Target, DUF721 domain-containing protein from Terriglobus: MQTMRDLLRSVLGDSLSALPPVERLAAAWPVAAGSSIAVHSLVARLEGTVVTVHVADRAWLQQLRSMTPQLRGELSRIARVPLTDILFEYSHD

Starting antibody Fv, with heavy (HC) and light (LC) chains each numbered sequentially: VH: DVHLQESGPGLVKPSQSLSLTCYVTGYSITSKLIFTWIRQFPGNKLEWMGYITSDGITGYNPSLKNRISITRDTSKNQFFLKLNSVTAEDTASYYCAALQVINAEELWYWGQGTTLTVSS VL: QIVLTQSPAIMSASPGEKVTLTCSASSTDFNAIRYWYQQKPGSSPKLWIYSGFMLASGVPARFSGSGSGTSYSLTISSLEAEDGASYFCHQLDSSPATFGGGTKLEIK

Predicted structure:
Amino acid sequence: MQTMRDLLRSVLGDSLSALPPVERLAAAWPVAAGSSIAVHSLVARLEGTVVTVHVADRAWLQQLRSMTPQLRGELSRIARVPLTDILFEYSHD
Amino acid sequence: DVHLQESGPGLVKPSQSLSLTCYVTGYSITSKLIFTWIRQFPGNKLEWMGYITSDGITGYNPSLKNRISITRDTSKNQFFLKLNSVTAEDTASYYCAALQVINAEELWYWGQGTTLTVSS
Amino acid sequence: QIVLTQSPAIMSASPGEKVTLTCSASSTDFNAIRYWYQQKPGSSPKLWIYSGFMLASGVPARFSGSGSGTSYSLTISSLEAEDGASYFCHQLDSSPATFGGGTKLEIK
């Protein structure tokens, strides 16, 4: 059975199809990570298959790094961009 | 702009079937949309009932899956809800709603709702 | 299924006050509250916040959404008389999609 979450991911991906990969990742990040993570972070750049996410609060870094496999898979699926890793970096601003 | 409007009988007797129509204007239902039926009980509790996609794929709330059917008619640009074996507990306001996503912006359009009363 | 509990069920506040409405989830088996809806008497629900914190078109900047884990909030930084309504949180991450019971915000 296809869930509403799966449907939302599909229509989000279709809506982003005309954007460059890094912009697709940036737009997909709130959906993939959820609001609690997305208010403290943003997609900064894509180098090859590795996306860098800036995190505004150093306290989040360890938790986000532990969640990397789930976040990478979800982000790659929604944005339709192949990813091998997410690097989390603290950004003072 | 997408506009939705529900239409239905207003009153249905227990054990009968409820049938509702959602009229869609301002957008073709063959385009990328997800259509849902939601109901709101007396006391304001909201319940998601199910969806149908532009491709005709459906999914239902498990609490309703033996009684519910959601269908579409693309030639009329309409969606339908059928709920079998109704009881007084099915008395509610029924809404159709549609999700449109443009460049990751999510736009939920809701109809004005139609009240259904189940009574002898 | 995920139960969303909104407290308080009824809240009264005066124009100019900061108001925070909460939404608690019964488990962490989902990413986040997806939507907040505003509903005024006699009207259908209206999308207010999507993606947990993004304001829907036409929603005043005094509104914000936040939260993590099982605890989520909708905040109004300075209450206006027009903000009197019921507010519902909504998730569609875990099947079936569910709504909170709502908080009725009454203007003093």
């Amino acid at each position: 059975m296809q869930t509403m979450r799966d449907l939302l991911r599909s229509v989000l991906g279709d809506s982003l199809s005309a954007l460059p990969p890094v912009e697709r990742l940036a737009a997909a990040w709130p959906v993939a990570a959820g609001s609690s993570i997305a208010v403290h972070s943003l997609v900064a750049r894509l180098e090859g298959t590795v996306v860098t996410v800036h995190v505004a609060d150093r306290a989040w870094l360890q938790q986000l790094r532990s969640m990397t496999p789930q976040l990478r898979g979800e982000l790659s699926r929604i944005a339709r961009v192949p990813l091998t890793d997410i690097l989390f970096e603290y950004s003072h601003d | 702009d997408v506009h939705l409007q529900e239409s239905g009988p207003g009153l249905v007797k227990p054990s009968q079937s409820l049938s509702l129509t959602c009229y869609v204007t301002g957008y073709s239902i063959t385009s990328k949309l997800i259509f849902t039926w939601i109901r709101q009980f007396p006391g304001n509790k909201l319940e998601w009932m199910g969806y149908i996609t532009s491709d005709g794929i459906t999914g239902y709330n498990p609490s309703l899956k033996n009684r519910i059917s959601i269908t579409r008619d693309t030639s009329k640009n309409q969606f339908f809800l059928k709920l079998n074996s109704v009881t007084a507990e099915d008395t509610a306001s029924y809404y159709c709603a549609a999700l449109q996503v443009i460049n990751a912006e999510e736009l939920w359009y809701w109809g004005q709702g139609t009240t259904l009363t189940v009574s002898s | 299924q995920i139960v969303l509990t909104q407290s308080p069920a009824i809240m009264s506040a005066s124009p100019g006050e900061k108001v925070t409405l909460t939404c608690s989830a019964s488990s962490t088996d989902f990413n986040a509250i997806r939507y907040w809806y505003q509903q005024k008497p006699g009207s259908s629900p209206k999308l207010w916040i999507y993606s947990g914190f993004m304001l829907a078109s036409g929603v005043p900047a005094r509104f914000s959404g936040s939260g993590s884990g099982t605890s989520y909030s909708l905040t109004i930084s300075s209450l206006e008389a027009e903000d009197g309504a019921s507010y519902f949180c909504h998730q569609l991450d875990s099947s079936p999609a569910t709504f909170g019971g709502g908080t009725k915000l009454e203007i003093k």

All structures and binding outcomes described here were predicted computationally rather than measured.

## Design 1

Substituting S to N at LC position 51 (CDR-L2) gave a predicted gain of affinity. Serine had only grazed target P30, V31 and S35, whereas the longer asparagine packed against V31. HC N103 and A104 also gained contacts with target L19 and A27, respectively, so the benefit may have been partly indirect. This design became the baseline.

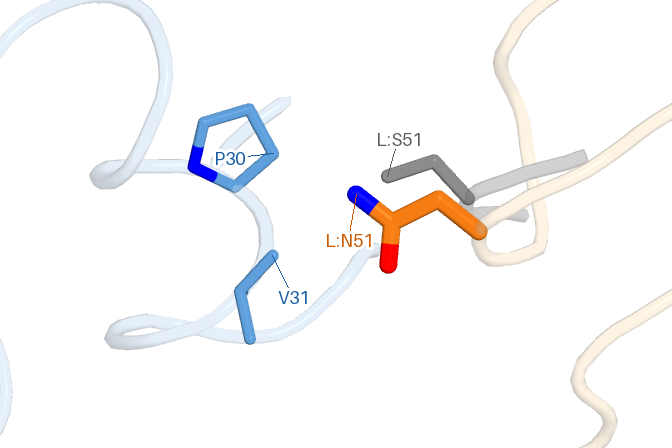
S to N at LC position 51 near target P30 and V31, with the old side chain gray, the new orange and target residues blue. Here and below, any dashes link polar atoms that lie close in one sampled model; the discussion ignores those that don't recur across predictions.

## Design 2

With L to E at LC position 92 (CDR-L3), the binder was predicted to rank far below the baseline. Leucine had rested against target M4, and the variant could not be placed reliably. Burying a carboxylate beside methionine was probably costly.

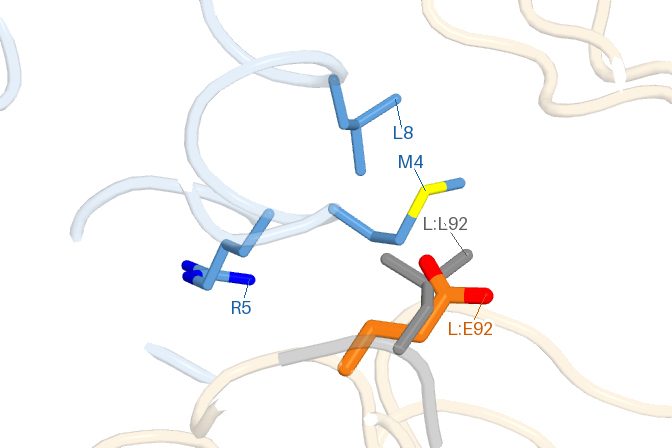
L to E at LC position 92, with target M4, R5 and L8.

## Design 3

The modelled consequence of E to F at HC position 106 (CDR-H3) was a large loss in binding. Glutamate had made only marginal contact with target L8 and L12. The rigid ring may not have fitted despite these hydrophobic neighbours, but no dependable structure emerged to show this.

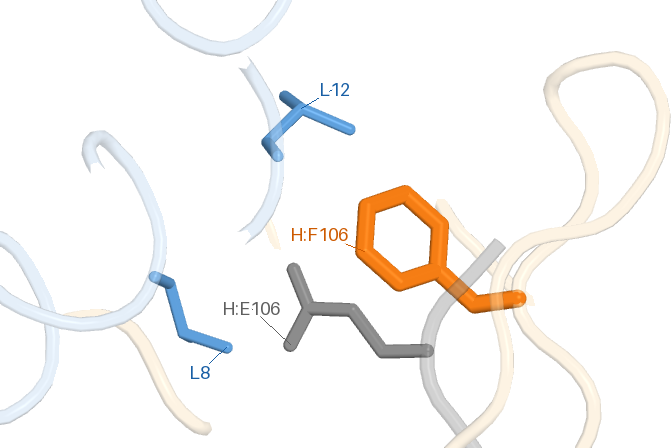
E to F at HC position 106, with target L8 and L12.

## Design 4

For I to N at HC position 34 (CDR-H1) combined with N to W at LC position 51, predicted affinity declined sharply. Isoleucine had contacted target M4, L7 and V11, and LC N51 target V31. The new binding mode was uncertain; polarity at the first site, bulk at the second, or both could have been responsible.

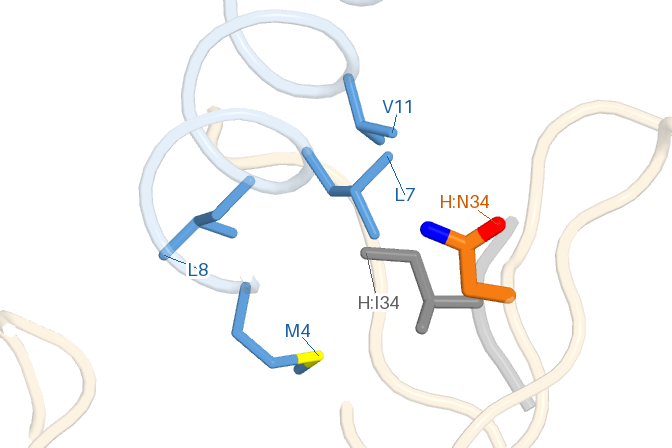
I to N at HC position 34, overlaid on the baseline pose with target M4, L7, L8 and V11.

## Design 5

Versus the baseline, the variant with D to K at LC position 93 (CDR-L3) was predicted to be the weaker binder. Aspartate had formed a salt bridge with target R5. Lysine plausibly repelled that arginine, although no reliable complex was obtained.

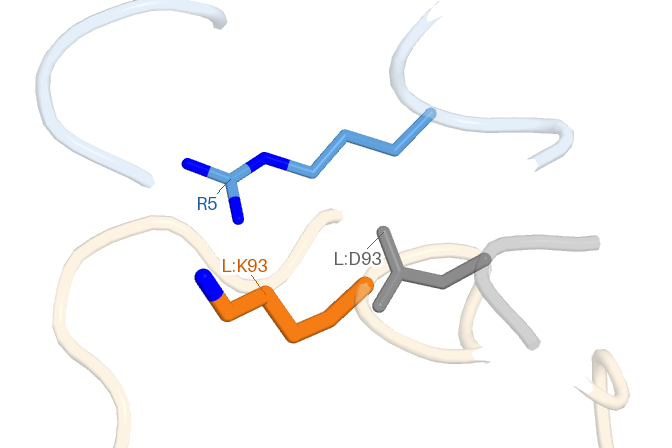
D to K at LC position 93, with target R5.

## Design 6

Pairing I to M at HC position 34 with I to N at HC position 102 (CDR-H3) gave a large predicted loss of affinity, with no well-defined pose. HC I34 had packed against target M4, L7 and V11, while HC I102 merely brushed target S15. This made position 34 the likelier cause, but neither substitution was tested alone.

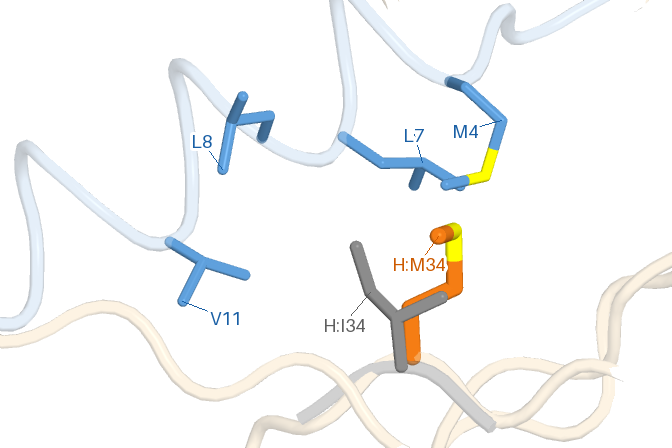
I to M at HC position 34, overlaid on the baseline pose with target M4, L7, L8 and V11.

## Design 7

With W to I at HC position 108 (CDR-H3) and N to G at LC position 51, predicted binding fell far below the baseline. The original residues had contacted target M4 and V31, respectively. Both smaller replacements presumably sacrificed packing, but the complex was uncertain and their effects were inseparable.

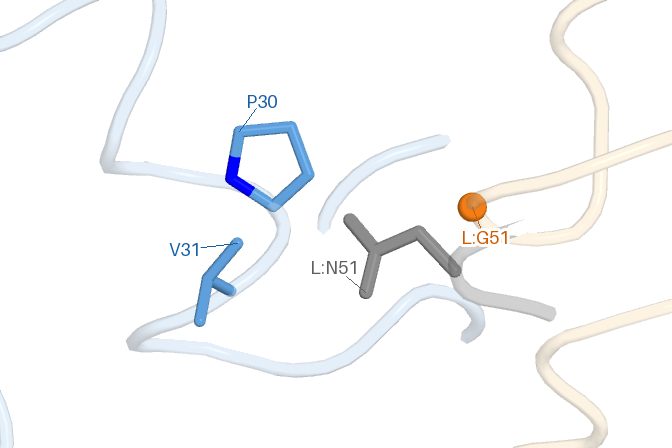
N to G at LC position 51, with target P30 and V31.

## Design 8

Substituting I to R at HC position 57 (CDR-H2) made little difference to modelled binding. Arginine hydrogen-bonded to target Q2, which isoleucine had scarcely reached. Such a bond to a loop residue may only have replaced bonds to water. The substitution was not kept.

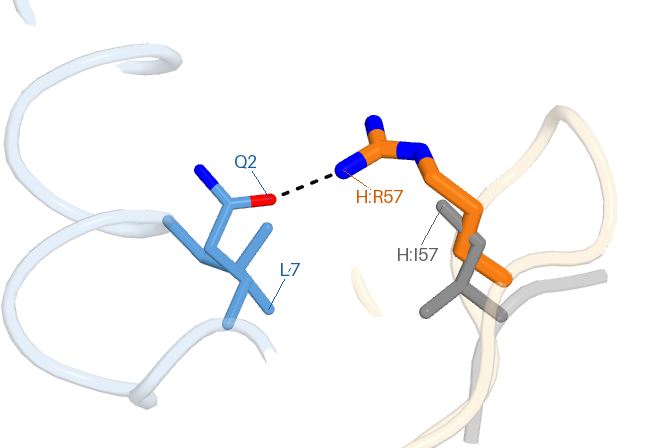
I to R at HC position 57, with target Q2 and L7.

## Design 9

For N to S at HC position 103 (CDR-H3) with D to P at LC position 93, computed affinity declined. Serine gave up packing against target L19, and proline the salt bridge with target R5, while LC R34 lost target L8. New contacts apparently did not compensate: HC E106 met target L8, and target R5 gained a salt bridge with LC D29 and a hydrogen bond with the LC N31 backbone. Neither substitution could be blamed individually.

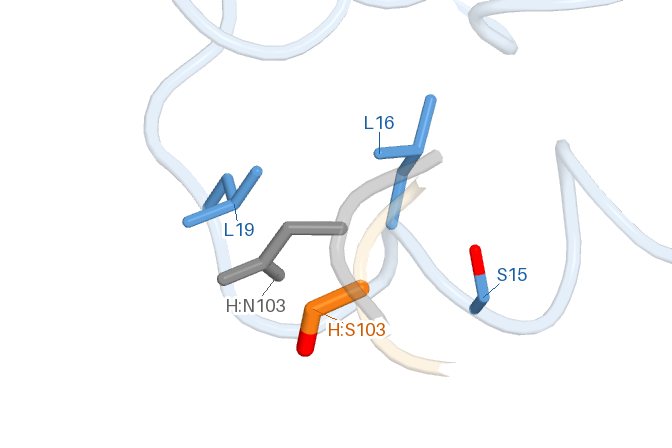
N to S at HC position 103, with target S15, L16 and L19.

## Design 10

The variant with Y to A at HC position 51 (CDR-H2) was expected to bind much more weakly than the baseline. Tyrosine had hydrogen-bonded to the target Q2 backbone and lain against M4 and L7. Alanine, probably too small to cover this patch, yielded no credible pose.

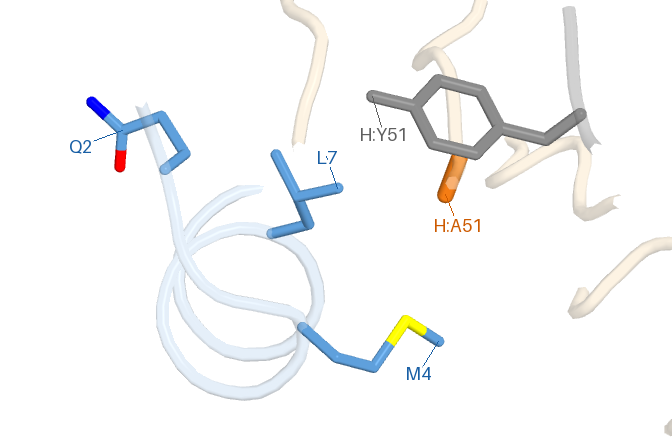
Y to A at HC position 51, with target Q2, M4 and L7.

## Design 11

Substituting Y to W at HC position 51 gave essentially no predicted change in affinity. Tryptophan lost the hydrogen bond but packed against target Q2, M4 and L7, suggesting that another aromatic ring could serve. The baseline retained tyrosine.

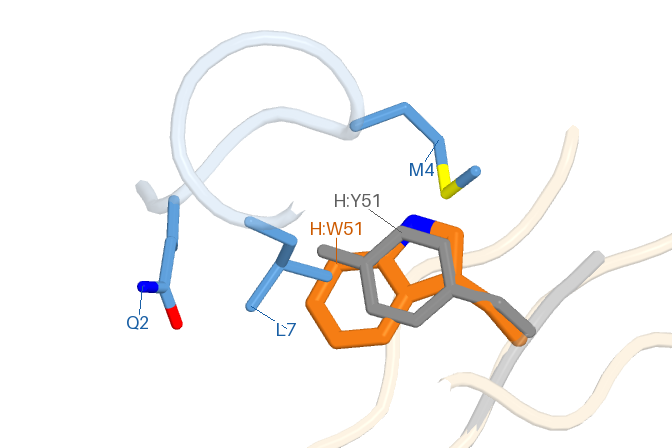
Y to W at HC position 51, with target Q2, M4 and L7.

## Design 12

With R to K at LC position 34 (CDR-L1) and N to V at LC position 51, the binder was predicted to rank below the baseline. Arginine had contacted target L8, and asparagine target V31. Lysine's shorter reach or valine's branching might have disturbed this packing, but without a trustworthy complex the cause remained unresolved.

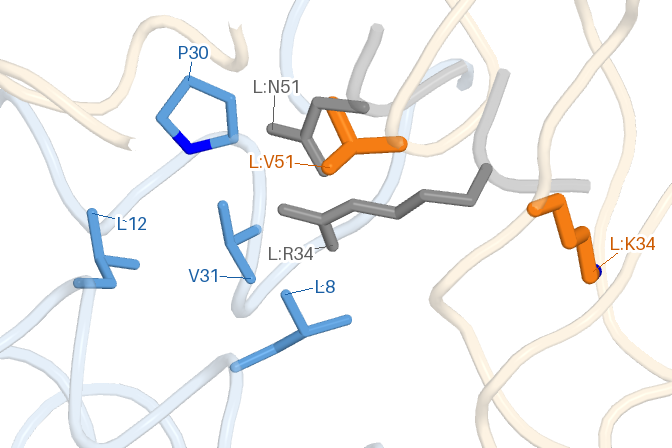
R to K at LC position 34 and N to V at LC position 51, with target L8, L12, P30 and V31.

## Design 13

The modelled effect of Y to F at HC position 51 on binding was negligible. Phenylalanine preserved packing against target M4 and L7 without the hydrogen bond; elsewhere, HC T36 gained target M4 and HC N103 lost target L19. Together with the alanine and tryptophan variants, this implied that the ring mattered more than the hydroxyl. Design 1 remained the baseline.

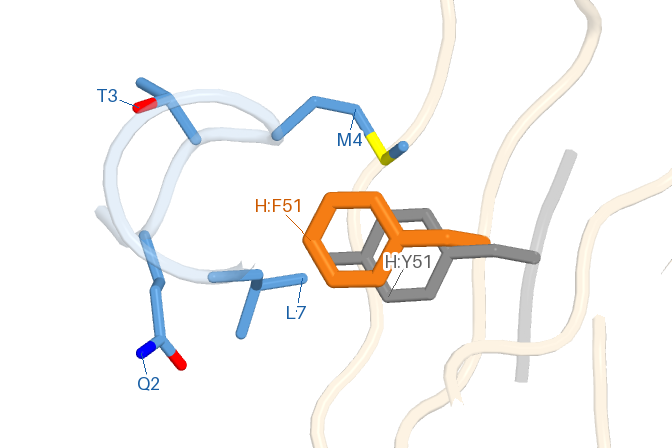
Y to F at HC position 51, with target Q2, T3, M4 and L7.

## Design 14

For D to S at LC position 93, predicted affinity improved greatly, and this design became the baseline. Serine surrendered the salt bridge, only skimming target T3 and R5, and the pose shifted. HC T36, Y51 and E106 gained packing against target M4, Q2 and L8, respectively. HC N103 lost target L19, HC A104 its hydrogen bond to target S15, and LC R34 its contact with target L8. A small neutral residue may have permitted better seating, without lysine's charge or proline's backbone constraint.

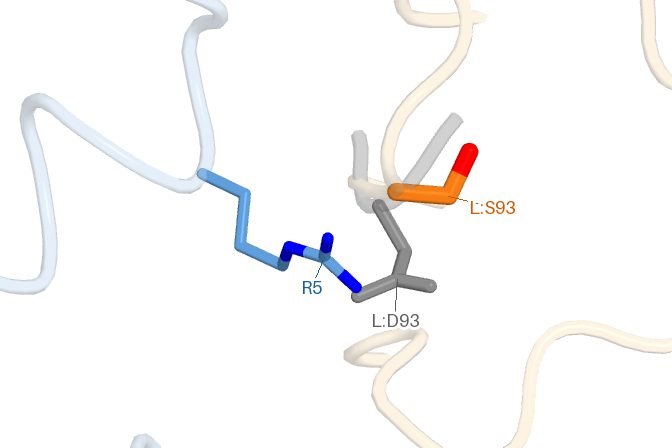
D to S at LC position 93 beside target R5, with the previous binder overlaid on the new pose.

## Design 15

The variant with F to I at LC position 30 and N to M at LC position 31 (both CDR-L1) was predicted to bind more strongly than the baseline, and both substitutions were kept. Isoleucine retained phenylalanine's contact with target M67 and added I37 and W60. Methionine kept a backbone hydrogen bond to target R5 and exchanged one to the target A32 backbone for packing against A33, M67 and Q70. LC R34 replaced LC Y72 in hydrogen bonding to target S36, and LC L92 reached target L8. Broader hydrophobic contact probably helped, although neither substitution was isolated.

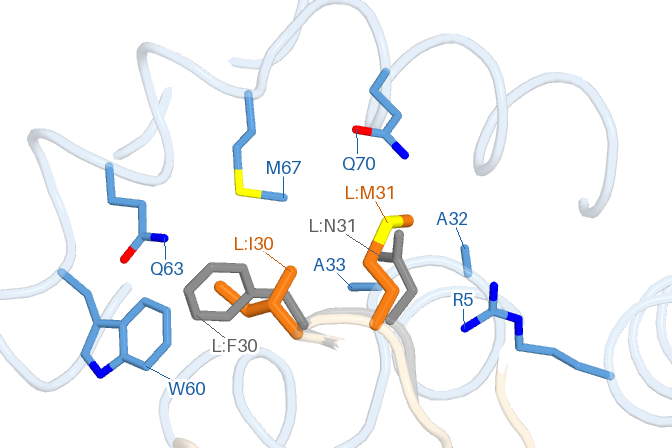
F to I at LC position 30 and N to M at LC position 31, with target R5, A33, W60, M67 and Q70.

## Final design and target preferences

Design 15 was the best overall, with predicted binding far above that of the start. It carried LC I30, M31, N51 and S93 with an unchanged HC.

Final sequence: VH: DVHLQESGPGLVKPSQSLSLTCYVTGYSITSKLIFTWIRQFPGNKLEWMGYITSDGITGYNPSLKNRISITRDTSKNQFFLKLNSVTAEDTASYYCAALQVINAEELWYWGQGTTLTVSS VL: QIVLTQSPAIMSASPGEKVTLTCSASSTDIMAIRYWYQQKPGSSPKLWIYNGFMLASGVPARFSGSGSGTSYSLTISSLEAEDGASYFCHQLSSSPATFGGGTKLEIK

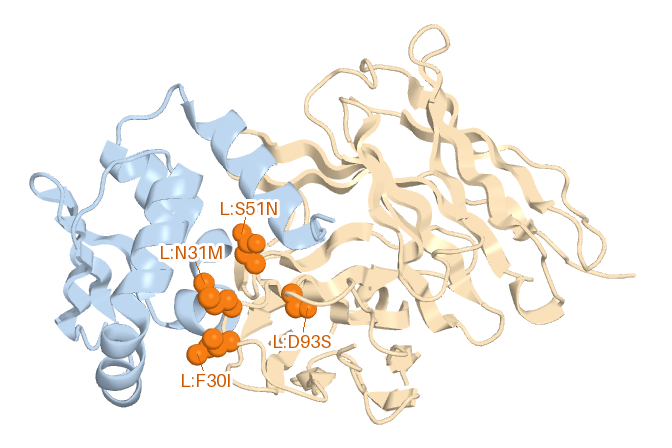
The final complex, with the target pale blue, the binder pale orange and side chains differing from the start as orange spheres.

The predictions favored hydrophobic coverage of the target's helical M4, L7, L8 and V11, supplied by aliphatic HC I34 and LC L92, by HC W108, and by an aromatic ring (Y, F or W) at HC position 51. They also favored the nonpolar LC I30 and M31 pair around target M67, asparagine at LC position 51 near target P30 and V31, and small, neutral serine at LC position 93. In the final complex, salt bridges joined HC K32 to target D14 and LC D29 to target R5.

The predictions disfavored negative charge at LC position 92, positive charge at LC position 93, phenylalanine at HC position 106 and loss of the ring at HC position 51. Replacing HC I34 or W108 also appeared risky, although this was tested only in pairs. Overall, packing seemed a better guide than any single hydrogen bond or salt bridge.